The binder covers a mostly helical surface of a predicted nucleic acid-binding protein from Granulicella that contains a PIN domain. Small and nonpolar side chains lie beside charged ones on this surface, which faces a 67-residue minibinder. All structures and outcomes here are computed, and none is measured in an assay.

Target sequence: MHDVHPLRVYLDTNVLFSASRSANADFLKFWKLARITPVVSPFVLGEIANHIESADHRSRLDELLRQTATVGDGPIDTIPRGIILVEKDRPILASALFARVDYLVTGDFHHFGHLHNTRVLHLNIVSPRGFLTKYASRLIP

Starting binder sequence: MRAKELLERYEKSSFKEISKEIKEIVRSRRLSSEEAIRELREFIEEFRGYPLLVAILQREIRRLRRQ

Co-folded model of the target and the binder:
Amino acid sequence: MHDVHPLRVYLDTNVLFSASRSANADFLKFWKLARITPVVSPFVLGEIANHIESADHRSRLDELLRQTATVGDGPIDTIPRGIILVEKDRPILASALFARVDYLVTGDFHHFGHLHNTRVLHLNIVSPRGFLTKYASRLIP
Amino acid sequence: MRAKELLERYEKSSFKEISKEIKEIVRSRRLSSEEAIRELREFIEEFRGYPLLVAILQREIRRLRRQ
Repeated sequence: MHDVHPLRVYLDTNVLFSASRSANADFLKFWKLARITPVVSPFVLGEIANHIESADHRSRLDELLRQTATVGDGPIDTIPRGIILVEKDRPILASALFARVDYLVTGDFHHFGHLHNTRVLHLNIVSPRGFLTKYASRLIP
Repeated sequence: MRAKELLERYEKSSFKEISKEIKEIVRSRRLSSEEAIRELREFIEEFRGYPLLVAILQREIRRLRRQ
């Protein structure tokens, strides 16, 4: 039980946003998994900052983000040729690839659905519930 | 001081108000882009406990670099 492989997991903007809502306690589990480090980059932080309108919501996000590692953004040319993804979401994929995290977790089925449960270079791309189900045994009580 | 005042406003204000305040600090000091970036980086170091405020400061740095 103490010998689990460490993983770094890039969380997209919507995962952070959902985890900060009081009604979506399930996504708080990303910060409660043994040897799993949640990660964001300035791109995700900027998107969060553009869309928050409530001081309470901002406070909850700051608390989660204090427990989240920050990596640098990656250039778009980090993405291999032939990957189909709308322009607004390419920075997320590029940053996850560039940081060499193990997983990109995104709930954006409209734009990332065709990439769910696939691997791009070293990066596994999964849905939030798919990830939490796979690693449920790491949950710290 | 300006840093203390900005933090107090961050805790009480909307992001629109804080973003506007940060831009006005740079504008009112008549700083060059390089000087403004240096000043904003000093704020970032002071505000490490406030990731979203840091994100606003980093966004303004990116704007200044684009010229």

The target's L45, I48, A49, I52 and L65 form the nonpolar part of the site, with R58, D62 and R66 alongside. Mutations always refer to the binder, and the starting design is the first running best.

## Candidate 1

Y10F + E11R alters the first helix, where Y10 lies against target R58, hydrogen-bonds to it through the backbone and also bonds to target D62. E11 only grazes R58. When it comes to this pair, predicted binding gets worse, and it is dropped.

No reliable pose emerges. Phenylalanine lacks the hydroxyl that can bond to D62, and arginine brings positive charge near R58, so either mutation could be responsible.

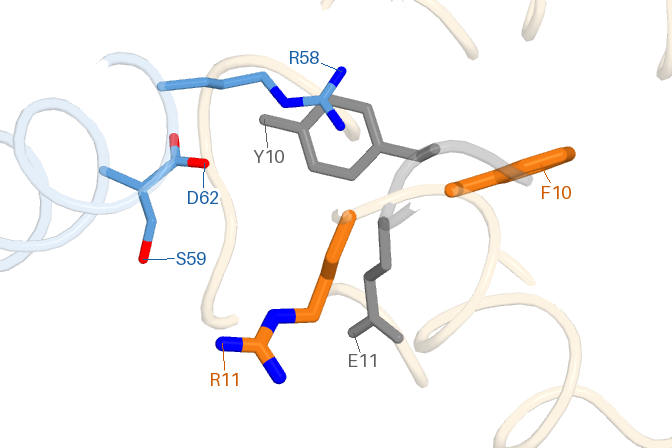
Y10F + E11R near target R58 and D62, with old side chains in gray, new ones in orange and target residues in blue. Throughout, dashed lines are the polar contacts of just the one model drawn; the text goes by what most predictions agree on, which may be fewer bonds.

## Candidate 2

Y10Q + L52F + R59A changes Y10 and two residues of the fourth helix. L52 nestles among target I48, R58, D62 and L65, its backbone bonded to D62, while R59 hydrogen-bonds to target N50. Put simply, the binder is predicted to stick far less tightly, and the starting design stays.

The complex cannot be placed with confidence. Losing the tyrosine ring beside R58 is a plausible cost, but the three mutations cannot be separated.

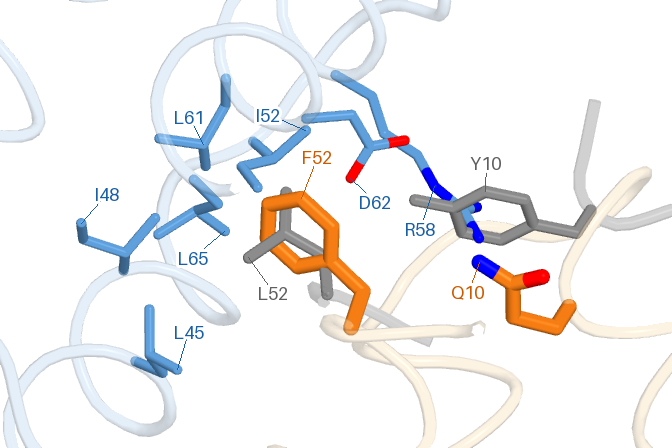
L52F and Y10Q near target I48, R58, D62 and L65.

## Candidate 3

G49Y + L52G replaces that same leucine and a loop glycine whose backbone bonds to target R66. The predicted binding outlook is strongly negative, and neither mutation is kept.

Again the pose is uncertain. Glycine at 52 would leave the target's nonpolar patch uncovered, and tyrosine at 49 might strain the loop.

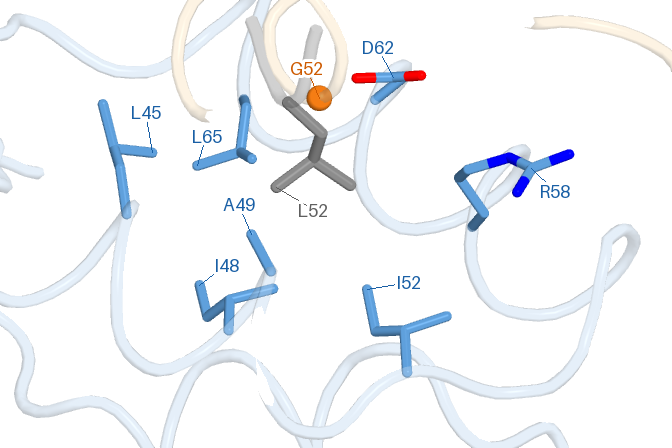
L52G, laid onto the earlier design's pose, with target I48, R58, D62 and L65.

## Candidate 4

F15V + E42A changes F15, which rests on target A49 and I52, and E42, which has no lasting contact. Predicted binding stays about where it was, as does the running best.

V15 reaches only A49, while binder L52 gains A49 and loses its packing against D62 and L65. A smaller nonpolar residue seems adequate at 15.

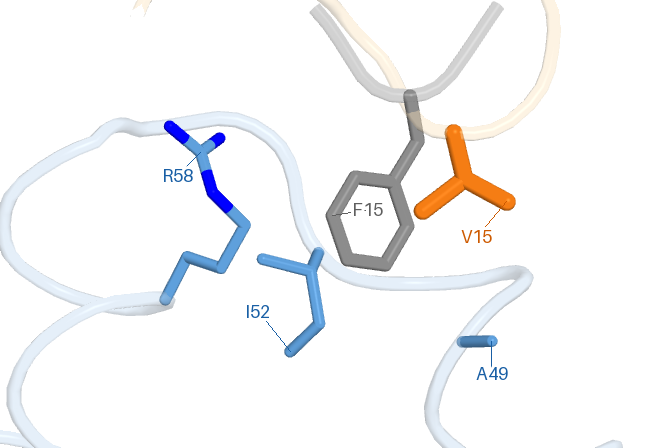
F15V beside target A49, I52 and R58.

## Candidate 5

S13K + A55F changes a loop serine whose backbone bonds to target R58 and a fourth-helix alanine that touches target L45. By the prediction, this is a large gain for binding, and it becomes the running best.

F55 spreads across target P42, L45 and G46. K13 keeps the backbone bond to R58, and binder E11 gains one. Glycine has no side chain, so G46 leaves room for a ring to lie against the target helix. That added nonpolar cover probably explains the gain, although A55F is not tested alone.

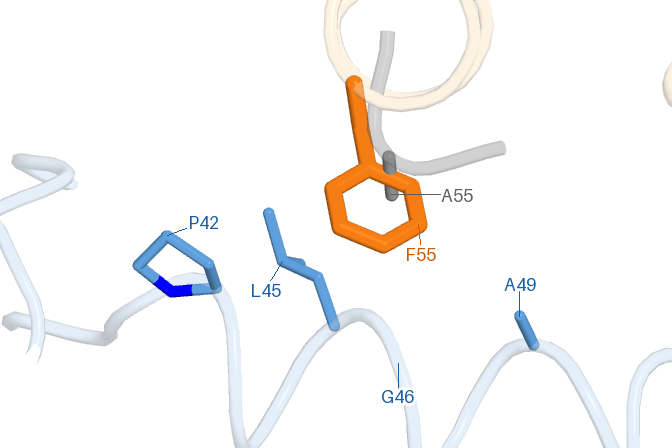
A55F against target P42, L45, G46 and A49.

## Candidate 6

Y50H + L52I changes Y50, a loop residue that brushes target D62 and R66, and L52, now against target R58, L61, D62 and L65. The result is predicted to be a far looser binder than the running best, and is discarded.

H50 remains peripheral. The new isoleucine keeps D62 and L65 but trades R58 and L61 for I48 and A49, and binder F15 loses target I52. Branching close to the backbone may disturb the fit, though contacts also form elsewhere and Y50H could share the blame.

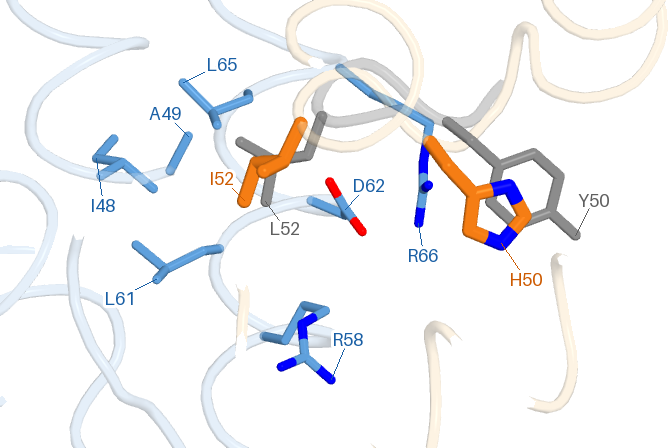
L52I + Y50H near target I48, A49, L61, D62 and R66.

## Candidate 7

R27K + Y50T + L52F revisits the same tyrosine and leucine and adds R27, which makes no regular contact. Here computed binding gets worse, so the running best holds.

F52 reaches target L45, A49, I52, L61 and L65, T50 no longer brushes R66, and binder F15 loses target I52. The ring's broad reach does not bring a net gain, and the contacts do not single out a cause.

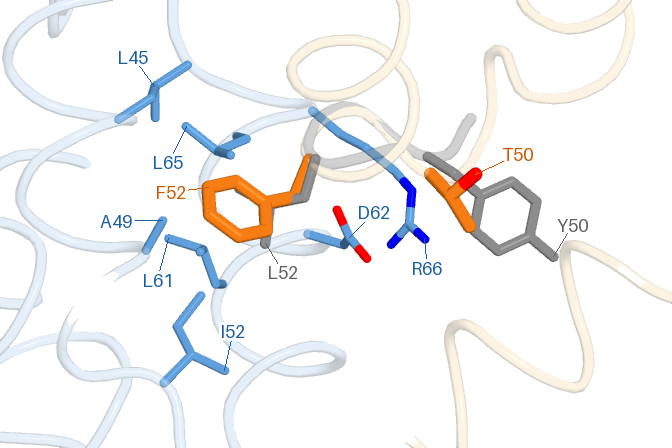
L52F + Y50T among target L45, A49, I52, L61, L65 and R66.

## Candidate 8

S14P + E21L + G49D changes S14, in faint contact with target R58, E21, which has no steady contact, and G49, whose backbone bonds to target R66. Put simply, the binder is predicted to stick more tightly, and all three mutations join the running best.

D49 keeps the backbone bond, while P14 and L21 make no lasting contact. Aspartate may complement the positive charge of R66, and proline may stiffen its loop, but the contacts do not explain the gain.

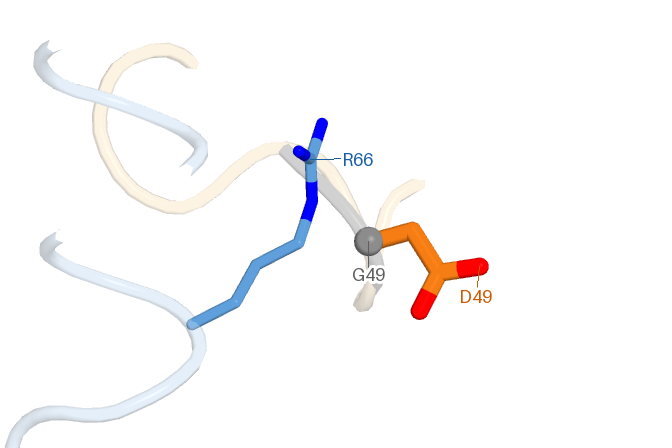
G49D beside target R66.

## Candidate 9

K13E + Y50Q + L52Y changes K13, backbone-bonded to target R58, the peripheral Y50, and L52, which now lies against target I52, L61, D62 and L65. The computed binding outlook is negative, and the set is dropped.

E13 keeps its bond and Q50 loses touch with R66. Y52 hydrogen-bonds to the backbone of target L45 and meets L45, I48, L61 and L65. Burying a hydroxyl may cost more than its bond repays, though the loss could equally come from the other mutations.

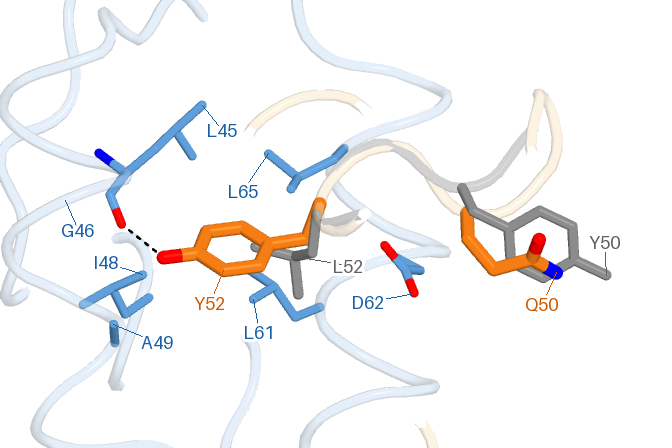
L52Y + Y50Q near target L45, I48, L61, D62 and L65.

## Candidate 10

E11K + F15V changes E11, backbone-bonded to target R58, and F15, now against target A49, I52 and R58. Predicted binding stays essentially put, and the running best is unchanged.

K11 only skims target A55 and R58, V15 keeps just A49, and binder L52 loses packing against L61, D62 and L65. Valine again appears tolerated, though the contacts do not show why these losses cost so little.

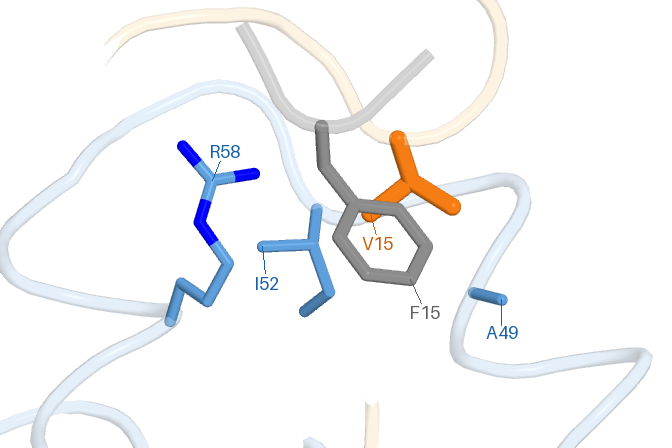
F15V near target A49, I52 and R58.

## Candidate 11

Y50T + L52F replaces the tyrosine at the edge of target D62 and R66 and the leucine against target I52, L61, D62 and L65. As modelled, this is a loss for binding, and it is not kept.

T50 grazes only D62. F52 contacts target A49, I52, R58, L61 and L65 and retains the backbone bond to D62. The result echoes candidate 7 without R27K, but does not separate the remaining two mutations.

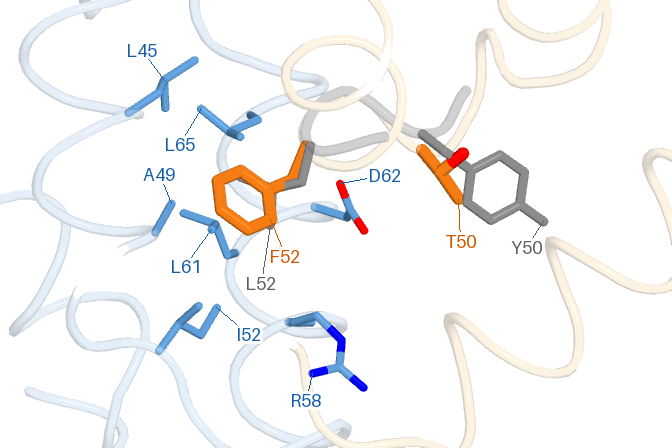
L52F + Y50T near target A49, I52, R58, L61, D62 and L65.

## Candidate 12

A36G + L52F pairs the same leucine replacement with a change at A36, a third-helix residue with no stable target contact. The binder is predicted to be neither tighter nor looser, so the running best remains.

F52 makes the same contacts as in candidate 11. Unless A36G is compensating, this points to Y50T as the cause of that earlier loss. Y50 may support the binder's loop in a way its faint target contacts do not reveal.

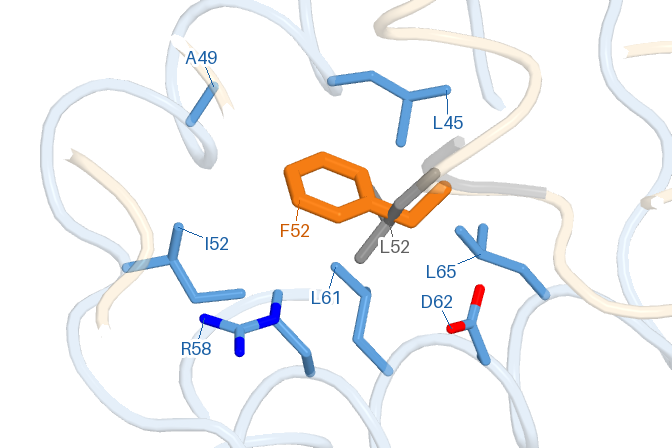
L52F among target A49, I52, R58, L61 and L65.

## Candidate 13

E11D + F15H + F55W changes E11, backbone-bonded to target R58, F15, against target A49, I52 and R58, and F55, over target P42, L45 and G46. With this trio, predicted binding gets worse, and it is set aside.

D11 loses the bond, H15 keeps the same neighbours, and W55 adds A49. Since candidate 10 loses that bond harmlessly, likelier causes are polar histidine on a nonpolar patch or the bulk of tryptophan.

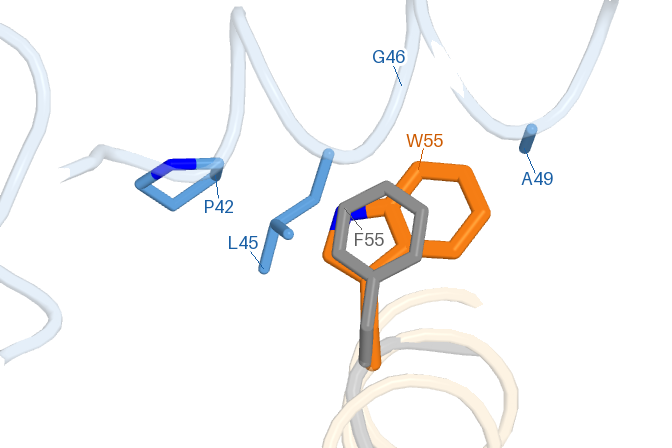
F55W against target P42, L45, G46 and A49.

## Candidate 14

Y10N + E11N + K13R replaces the residues whose backbones hold target R58, including the tyrosine that also bonds to target D62. Put simply, the binder is expected to stick far less tightly, and nothing is carried forward.

The pose shifts, and none of the new residues keeps a steady contact. Binder F15 loses A49, and binder L52 gives up L61 and D62 while gaining I48. Every candidate lacking Y10 has fared worse, suggesting that it anchors this segment, though it never changes alone.

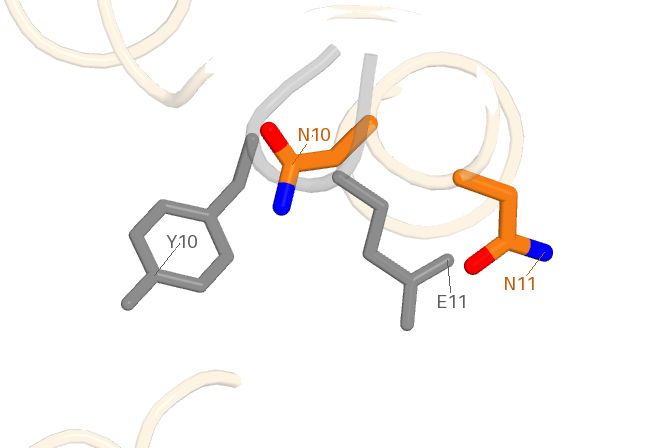
Y10N + E11N, with the old binder laid onto the new pose and no target residue close enough to draw.

## Candidate 15

F15N + L52T changes F15, against target A49, I52 and R58, and L52, against target I52, L61, D62 and L65. The predicted binding outlook is sharply negative, and the pair is discarded.

N15 hydrogen-bonds to R58 and the backbone of target A49. T52 touches R58 and adds a side-chain bond to D62, but neither residue covers target I52, L61 or L65. Polar groups must shed water to form such bonds, which probably cannot repay the lost nonpolar packing.

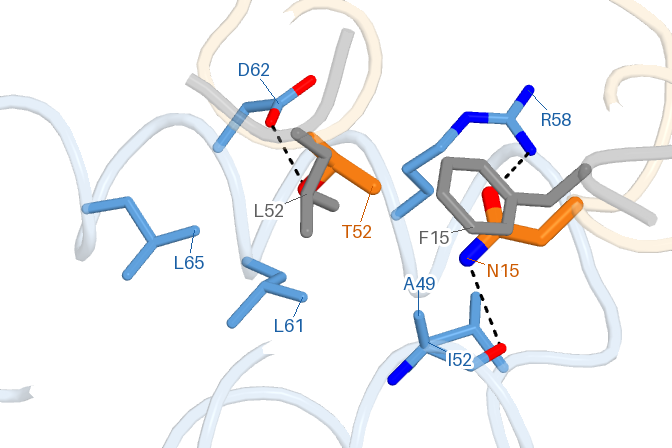
L52T + F15N near target A49, I52, R58, L61, D62 and L65.

## Candidate 16

E11K + E35G + E45K replaces E11, backbone-bonded to target R58, and two third-helix glutamates without lasting target contacts. Computed binding stays about level, and the mutations are not adopted.

K11 keeps the backbone bond, and G35 and K45 remain out of steady contact. The charge at these binder positions seems to matter little.

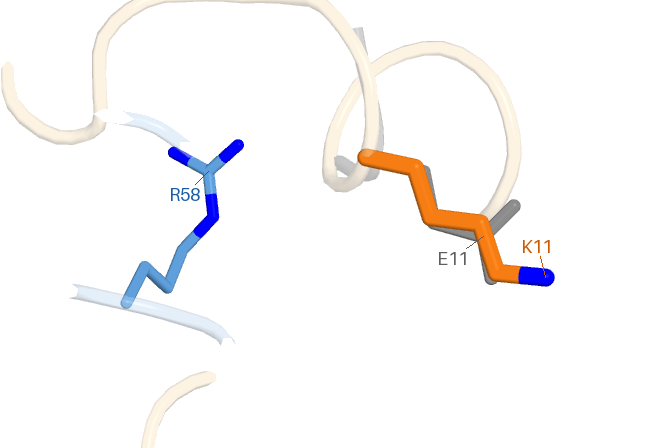
E11K beside target R58.

## What the predictions favor

The best design is candidate 8, which carries S13K + S14P + E21L + G49D + A55F. Its interface is modelled with confidence, and it is predicted to bind far better than the start.

Final binder sequence: MRAKELLERYEKKPFKEISKLIKEIVRSRRLSSEEAIRELREFIEEFRDYPLLVFILQREIRRLRRQ

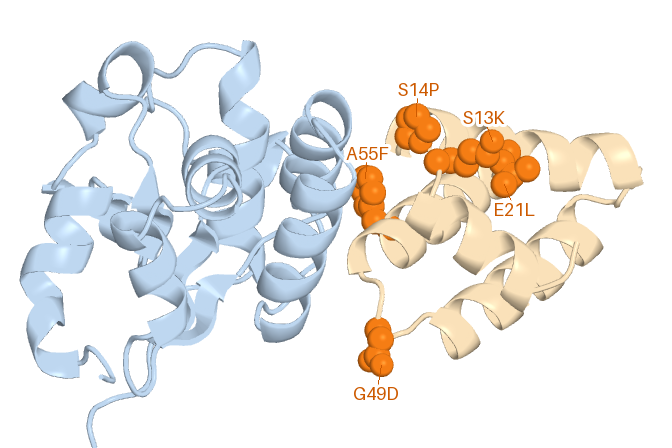
The whole final complex, with the target in pale blue, the binder in pale orange and side chains that differ from the start as orange spheres.

The predictions favor nonpolar cover held in place by hydrogen bonds to the target's charged residues. The cover comes from phenylalanine at binder position 55 over target P42, L45 and G46, leucine or phenylalanine at 52 against target I52, L61 and L65, and phenylalanine or valine at 15 beside target A49. Binder P51, never varied, rests against target D62, L65 and R66.

Tyrosine is favored at binder position 10, where it engages target R58 and D62, and at 50 despite its light contact. Binder positions 11, 13 and 49 bond through the backbone to target R58 or R66, with glutamate or lysine suiting 11 and the best design carrying K13 and D49.

The changes to avoid are replacing either of those tyrosines, putting polar residues at 15 or 52, and using glycine or isoleucine at 52, although each was tried only alongside other mutations. Extra contacts or hydrogen bonds do not by themselves mean tighter predicted binding.